The target is a Gfo/Idh/MocA family protein from Alteromonadales.

Target sequence: MTRINWGIVSTGRIAALFCQDLAFSANSHLYAVAARQQTDADVFAKQYGAEKAYQGYQALFDDPEVDIVYIATPHNFHFQQAYDALMAGKHVL

Starting nanobody, numbered sequentially along its chain: QVQLVESGGGSVQAGGSLRLSCAASGTTDRIKAWGWFRQAPGKEREGVAALDLIIGRTYYADSVKGRFTVSLDNAKNTVYLQMNSLKPEDTALYYCAAKERVRAFEDPFANYDYWGQGTQVTVSA

All structures and effects described here are computed predictions about the binding interface, not measurements.

Q: In trial 1, what happens with lysine in place of Asp52 and valine in place of Ile54, both in the nanobody's CDR2?

A: Predicted binding is greatly reduced, so the starting design remains the parent. Asp52 grazes the target's His91, and Ile54 rests against its Asp67 and His91. The variant cannot be placed reliably, and either the reversed charge or the shorter side chain could be responsible.

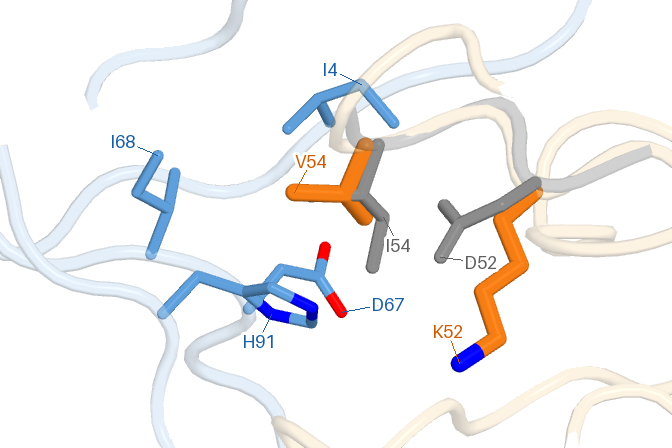
Lysine at 52 and valine at 54 near target Asp67 and His91, with old side chains gray, new ones orange and target residues blue. The close-ups each come from a single predicted structure, whose polar contacts are dashed; the text follows the consensus of the predictions, so the two can differ.

Q: What about arginine in place of Lys32 in CDR1, with histidine in place of Ile54?

A: This pair is predicted to destabilize the complex severely and is dropped. The parent's Lys32 touches target Ile4 and forms a salt bridge with Asp67. Arginine keeps the charge, but no dependable structure emerges to show which replacement is at fault.

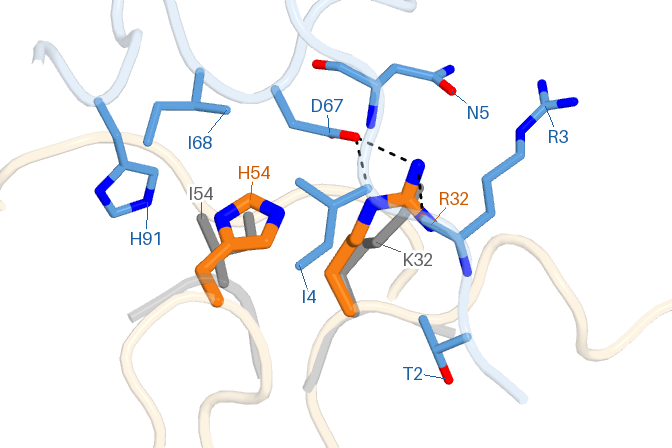
Arginine at 32 and histidine at 54 near target Ile4, Asp67 and His91.

Q: How does valine in place of Trp34, in CDR1, fare?

A: Predicted binding is improved, and this becomes the parent. Neither side chain makes lasting contact with the target. Lys32 loses target Ile4, but CDR2 gains: Asp52 hydrogen-bonds to target His91, Ile54 reaches Ile68, and Ile55 meets His91. Removing the bulky ring may let the loops settle more closely.

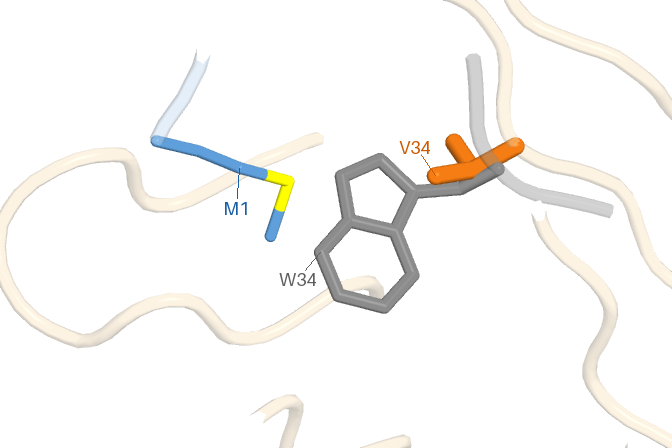
Valine in place of Trp34, with target Met1.

Q: Suppose we put arginine in place of Lys32 and threonine in place of Leu53, in CDR2?

A: The combination is predicted to be very harmful, and the parent stays. Arg32 keeps the salt bridge to target Asp67 and adds a hydrogen bond to the Arg3 backbone, while Thr53 touches target Thr2 as leucine does. These contacts do not explain the loss.

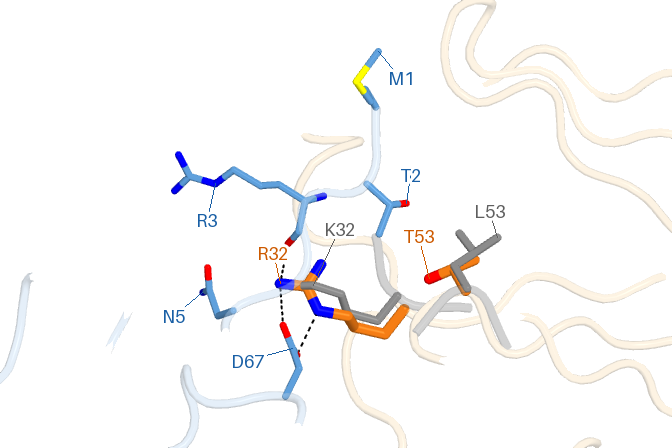
Arginine at 32 and threonine at 53 near target Thr2, Arg3 and Asp67.

Q: What follows from asparagine in place of Leu53 and serine in place of Ala104, in CDR3?

A: Together they are predicted to stabilize the complex, and both carry forward. Asn53 adds a hydrogen bond to target Thr2. Ser104 keeps alanine's backbone pairing with target Gly89 and adds hydrogen bonds to the Leu86 and Lys90 backbones. The binder's Ile31 and Asn74 also engage target Met1. Compact polar side chains seem to suit these spots, though the credit cannot be divided.

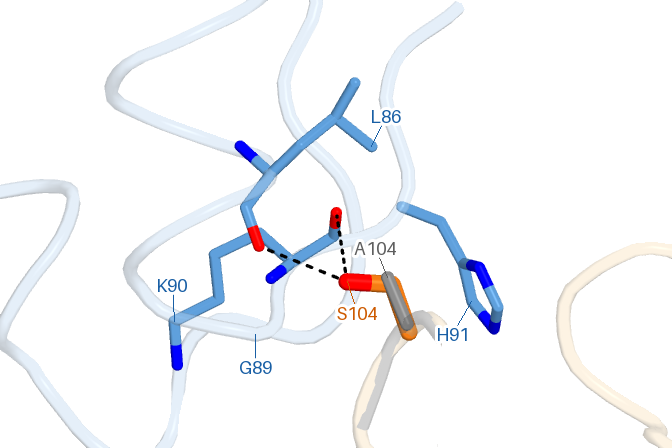
Serine in place of Ala104 near target Leu86, Gly89 and Lys90.

Q: What does phenylalanine in place of Thr28, in CDR1, do?

A: Predicted binding is reduced, so threonine stays. It only brushes target Met1 and Thr2, whereas the ring lies against Thr2. However, the binder's Ile31 and Leu72 lose Met1, and Lys32 loses a hydrogen bond to the target's Arg3 backbone. The ring may crowd the target's N-terminus.

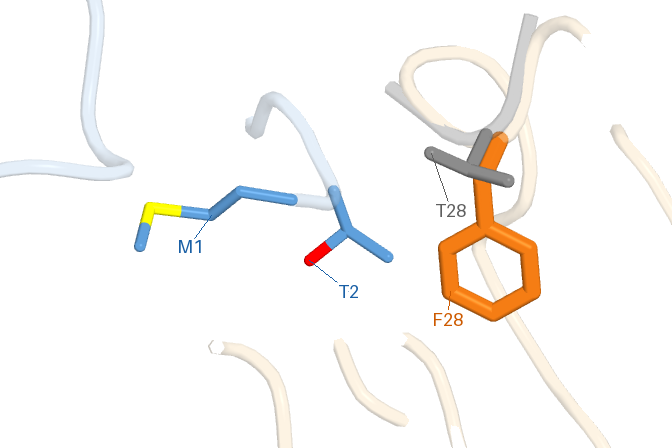
Phenylalanine in place of Thr28 beside target Met1 and Thr2.

Q: And phenylalanine in place of Asp52, with asparagine in place of Ser104?

A: Predicted binding is sharply reduced, and neither is kept. In the parent, Asp52 hydrogen-bonds to target His91, which a phenyl ring cannot do, and Ser104 holds the nearby backbone. The variant's position is too uncertain to read new contacts.

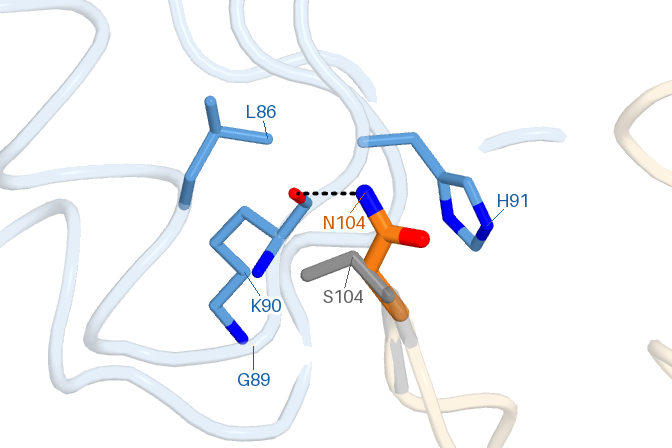
Asparagine in place of Ser104 near target Gly89, Lys90 and His91.

Q: How does the complex respond to glutamine in place of Asp29, in CDR1?

A: Predicted binding is essentially unchanged, and the parent stands. Both residues pair with target Arg3 backbone to backbone, which probably makes the side chain secondary. Elsewhere, binder Asn74 gains a hydrogen bond to target Met1, while Arg101 loses its salt bridge to target Glu65.

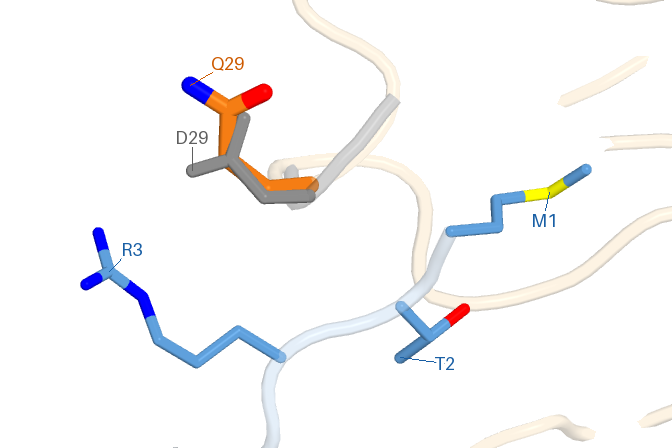
Glutamine in place of Asp29 beside target Arg3.

Q: What if CDR3 has tyrosine in place of both Arg103 and Ser104?

A: The pair is predicted to be harmful and is set aside. Arg103 lies against target Gly89, which Tyr103 hardly reaches. Tyr104 keeps the Gly89 backbone pairing and leans on target Leu86, but gives up serine's hydrogen bonds to Leu86 and Lys90. Either loss could matter.

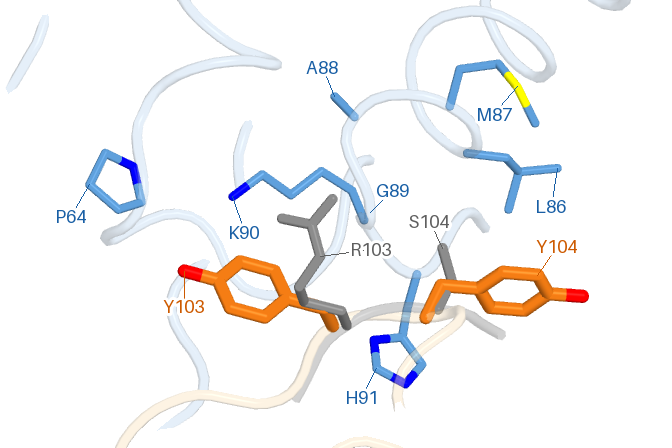
Tyrosines at 103 and 104 near target Leu86, Gly89 and Lys90.

Q: What is the effect of valine in place of Arg101, in CDR3?

A: It is predicted to be harmless but no advance, so arginine stays. Arg101 touches target Pro64, hydrogen-bonds to its backbone and forms a salt bridge with Glu65. Valine loses all this. Those contacts may be worth little, or shifts such as Ser104 meeting target His91 may compensate.

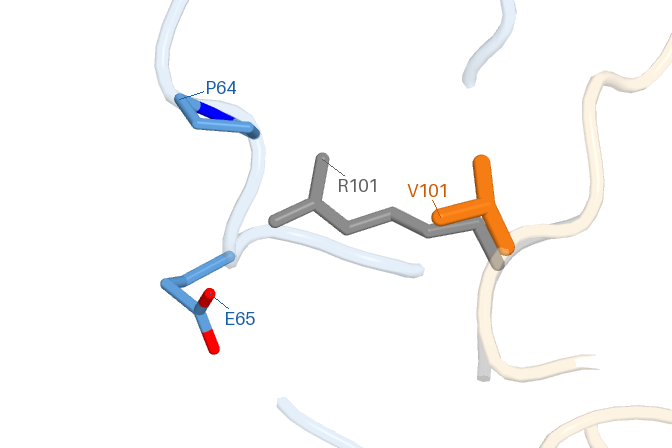
Valine in place of Arg101 near target Pro64 and Glu65.

Q: Where does lysine in place of Asn53 lead?

A: Lysine is predicted to destabilize the complex and is not kept. Like asparagine, it touches and hydrogen-bonds to target Thr2, but the binder's Ile31, Leu72 and Asn74 lose contacts with target Met1. The long, charged side chain may unsettle the N-terminus.

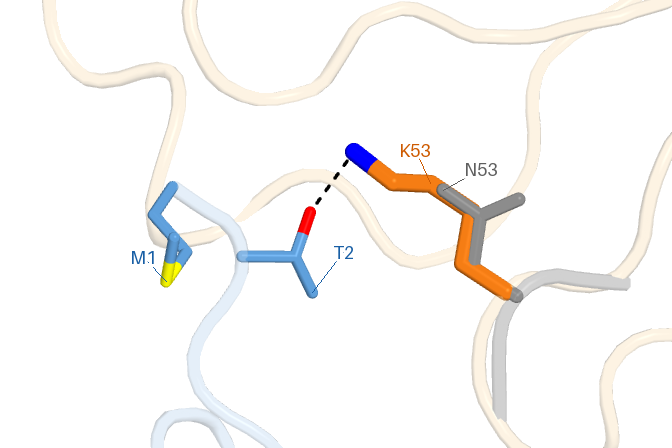
Lysine in place of Asn53 beside target Met1 and Thr2.

Q: What about serine in place of Asp29 and asparagine in place of Lys32?

A: Predicted binding is greatly reduced, leaving the parent as it is. There, both positions hold the target's Arg3 backbone, and Lys32 pairs with Asp67. No trustworthy arrangement emerges for the variant. Neutral asparagine cannot form that salt bridge, a plausible cause, although serine may contribute.

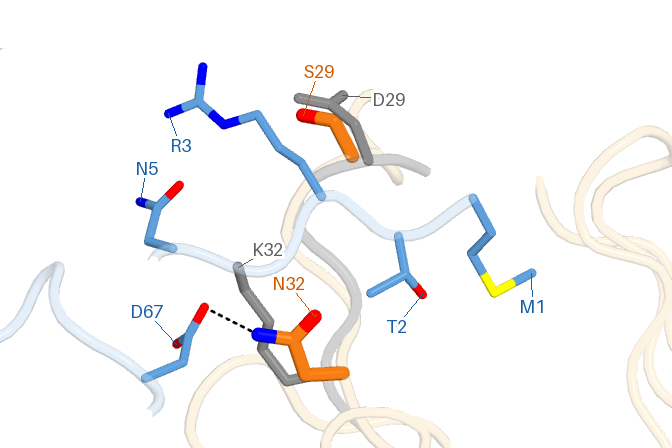
Serine at 29 and asparagine at 32 near target Arg3 and Asp67.

Q: What does asparagine in place of Ser104 do alone?

A: Predicted binding is about unchanged, so serine stays. Asn104 gives up the hydrogen bonds to target Leu86 and Lys90, but keeps the Gly89 pairing and touches His91. This tolerance points to Phe52 as the likelier problem in trial 7.

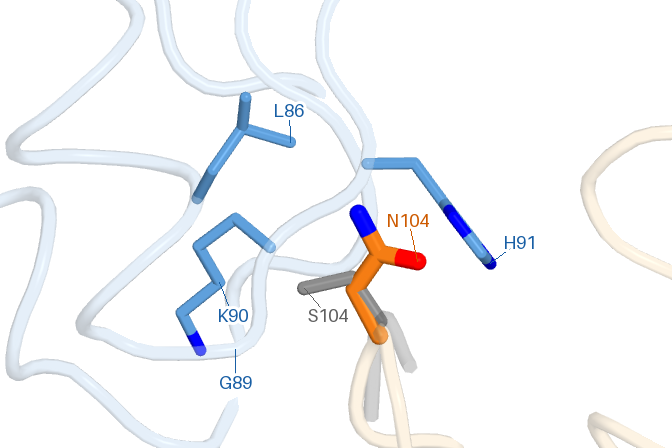
Asparagine in place of Ser104 near target Leu86, Gly89 and His91.

Q: How about tyrosine in place of both Asp29 and, in CDR2, Ile55?

A: The pair is predicted to be severely harmful and is discarded. Asp29 pairs with the target's Arg3 backbone, and Ile55 rests on its His91. Either ring might be too bulky, but the variant has no reliable placement to test that idea.

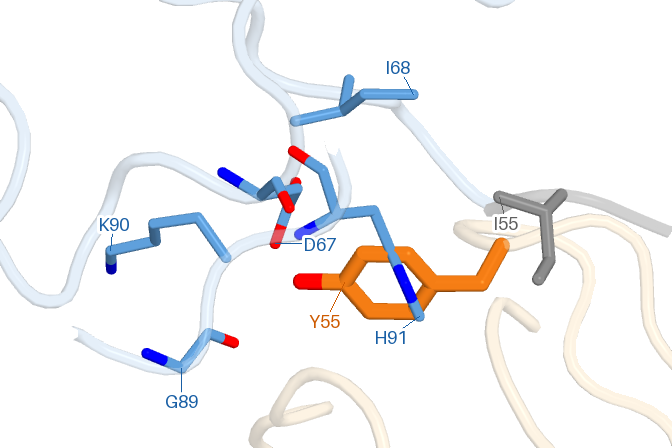
Tyrosine in place of Ile55, laid onto the parent's pose, near target Lys90 and His91.

Q: What comes of glutamine in place of Asp29 together with aspartate in place of Phe105, in CDR3?

A: The pair is predicted to be helpful and gives a new parent. Gln29 keeps the backbone pairing with target Arg3. Phe105 rests on target Leu86, whereas Asp105 makes no lasting contact. Ser104 shifts from Leu86 toward target His91, and Asn74 engages Met1 more fully. Since glutamine alone is neutral, Asp105 or the combination probably matters, perhaps by letting CDR3 reseat.

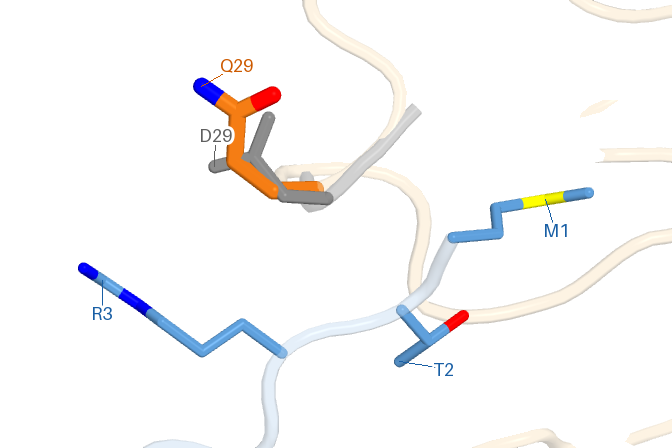
Glutamine in place of Asp29 near target Met1, Thr2 and Arg3.

Q: What happens with glycine in place of Ser104?

A: Predicted binding is reduced, and serine is retained. Glycine preserves the pairing with target Gly89 but loses the hydrogen bond to the Lys90 backbone and the contact with His91. Asparagine is tolerated without that bond, so the missing side chain or added flexibility seems the better explanation.

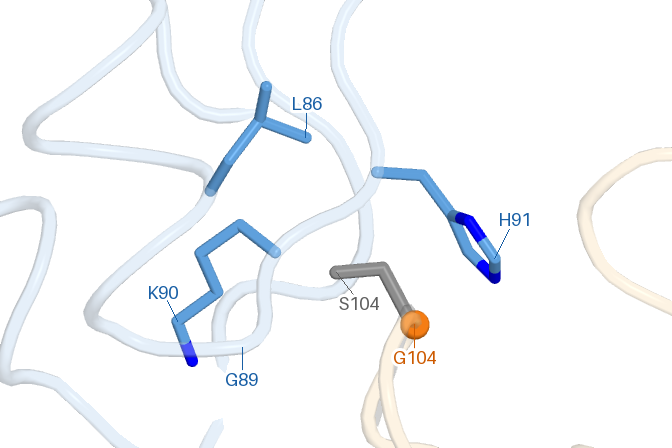
Glycine in place of Ser104 near target Gly89, Lys90 and His91.

Q: What about leucine in place of Ile31, in CDR1, with arginine in place of Lys32?

A: These are predicted to destabilize the complex greatly, and the parent stands. Leu31 keeps isoleucine's contacts with target Met1 and Thr2. Arg32 keeps lysine's with Arg3 and Asp67 and also touches Thr2, but Gln29 loses its Arg3 pairing, suggesting a displaced CDR1. Every Arg32 variant fares very poorly, though arginine is never tested alone.

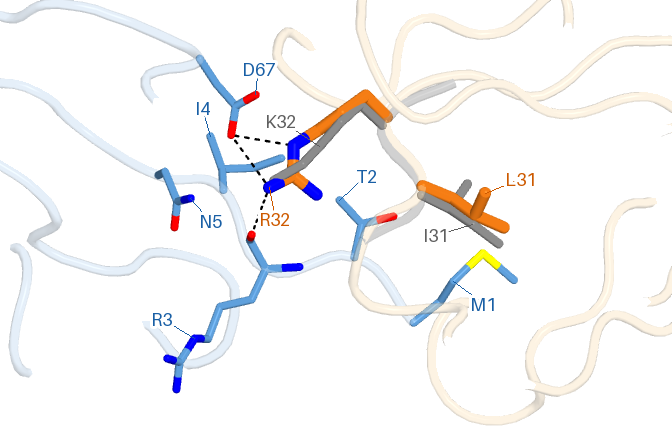
Leucine at 31 and arginine at 32 near target Met1, Thr2, Arg3 and Asp67.

The best design comes from trial 15 and carries Gln29, Val34, Asn53, Ser104 and Asp105. Its interface is confidently modelled, and its predicted binding is much improved over the start.

Final sequence: QVQLVESGGGSVQAGGSLRLSCAASGTTQRIKAVGWFRQAPGKEREGVAALDNIIGRTYYADSVKGRFTVSLDNAKNTVYLQMNSLKPEDTALYYCAAKERVRSDEDPFANYDYWGQGTQVTVSA

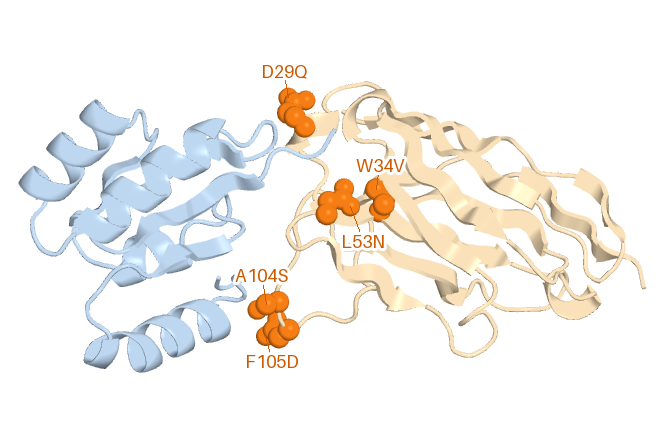
The final complex, with the target pale blue, the binder pale orange and side chains that differ from the start as orange spheres.

The predictions favor a binder that holds the target's N-terminus, its Asp67, and its loop from Gly89 to His91. At the N-terminus, binder Ile31 and framework residues Leu72, Asn74 and Asn77 surround Met1, a compact polar Asn53 meets Thr2, and the backbone at 29 pairs with Arg3. Lysine at 32 supplies the charge for Asp67. Around His91, the favored set is a hydrogen-bonding Asp52, aliphatic Ile54 and Ile55, and a modest polar side chain at 104, whose backbone pairs with Gly89. Valine is preferred to tryptophan at 34, while Arg101 and the ring at 105 appear dispensable.

The predictions argue against phenylalanine at 28, lysine at 53 and glycine at 104. On the weaker evidence of paired replacements, they also discourage changing Lys32, Asp52 or Ile54, or adding aromatic bulk along the interface.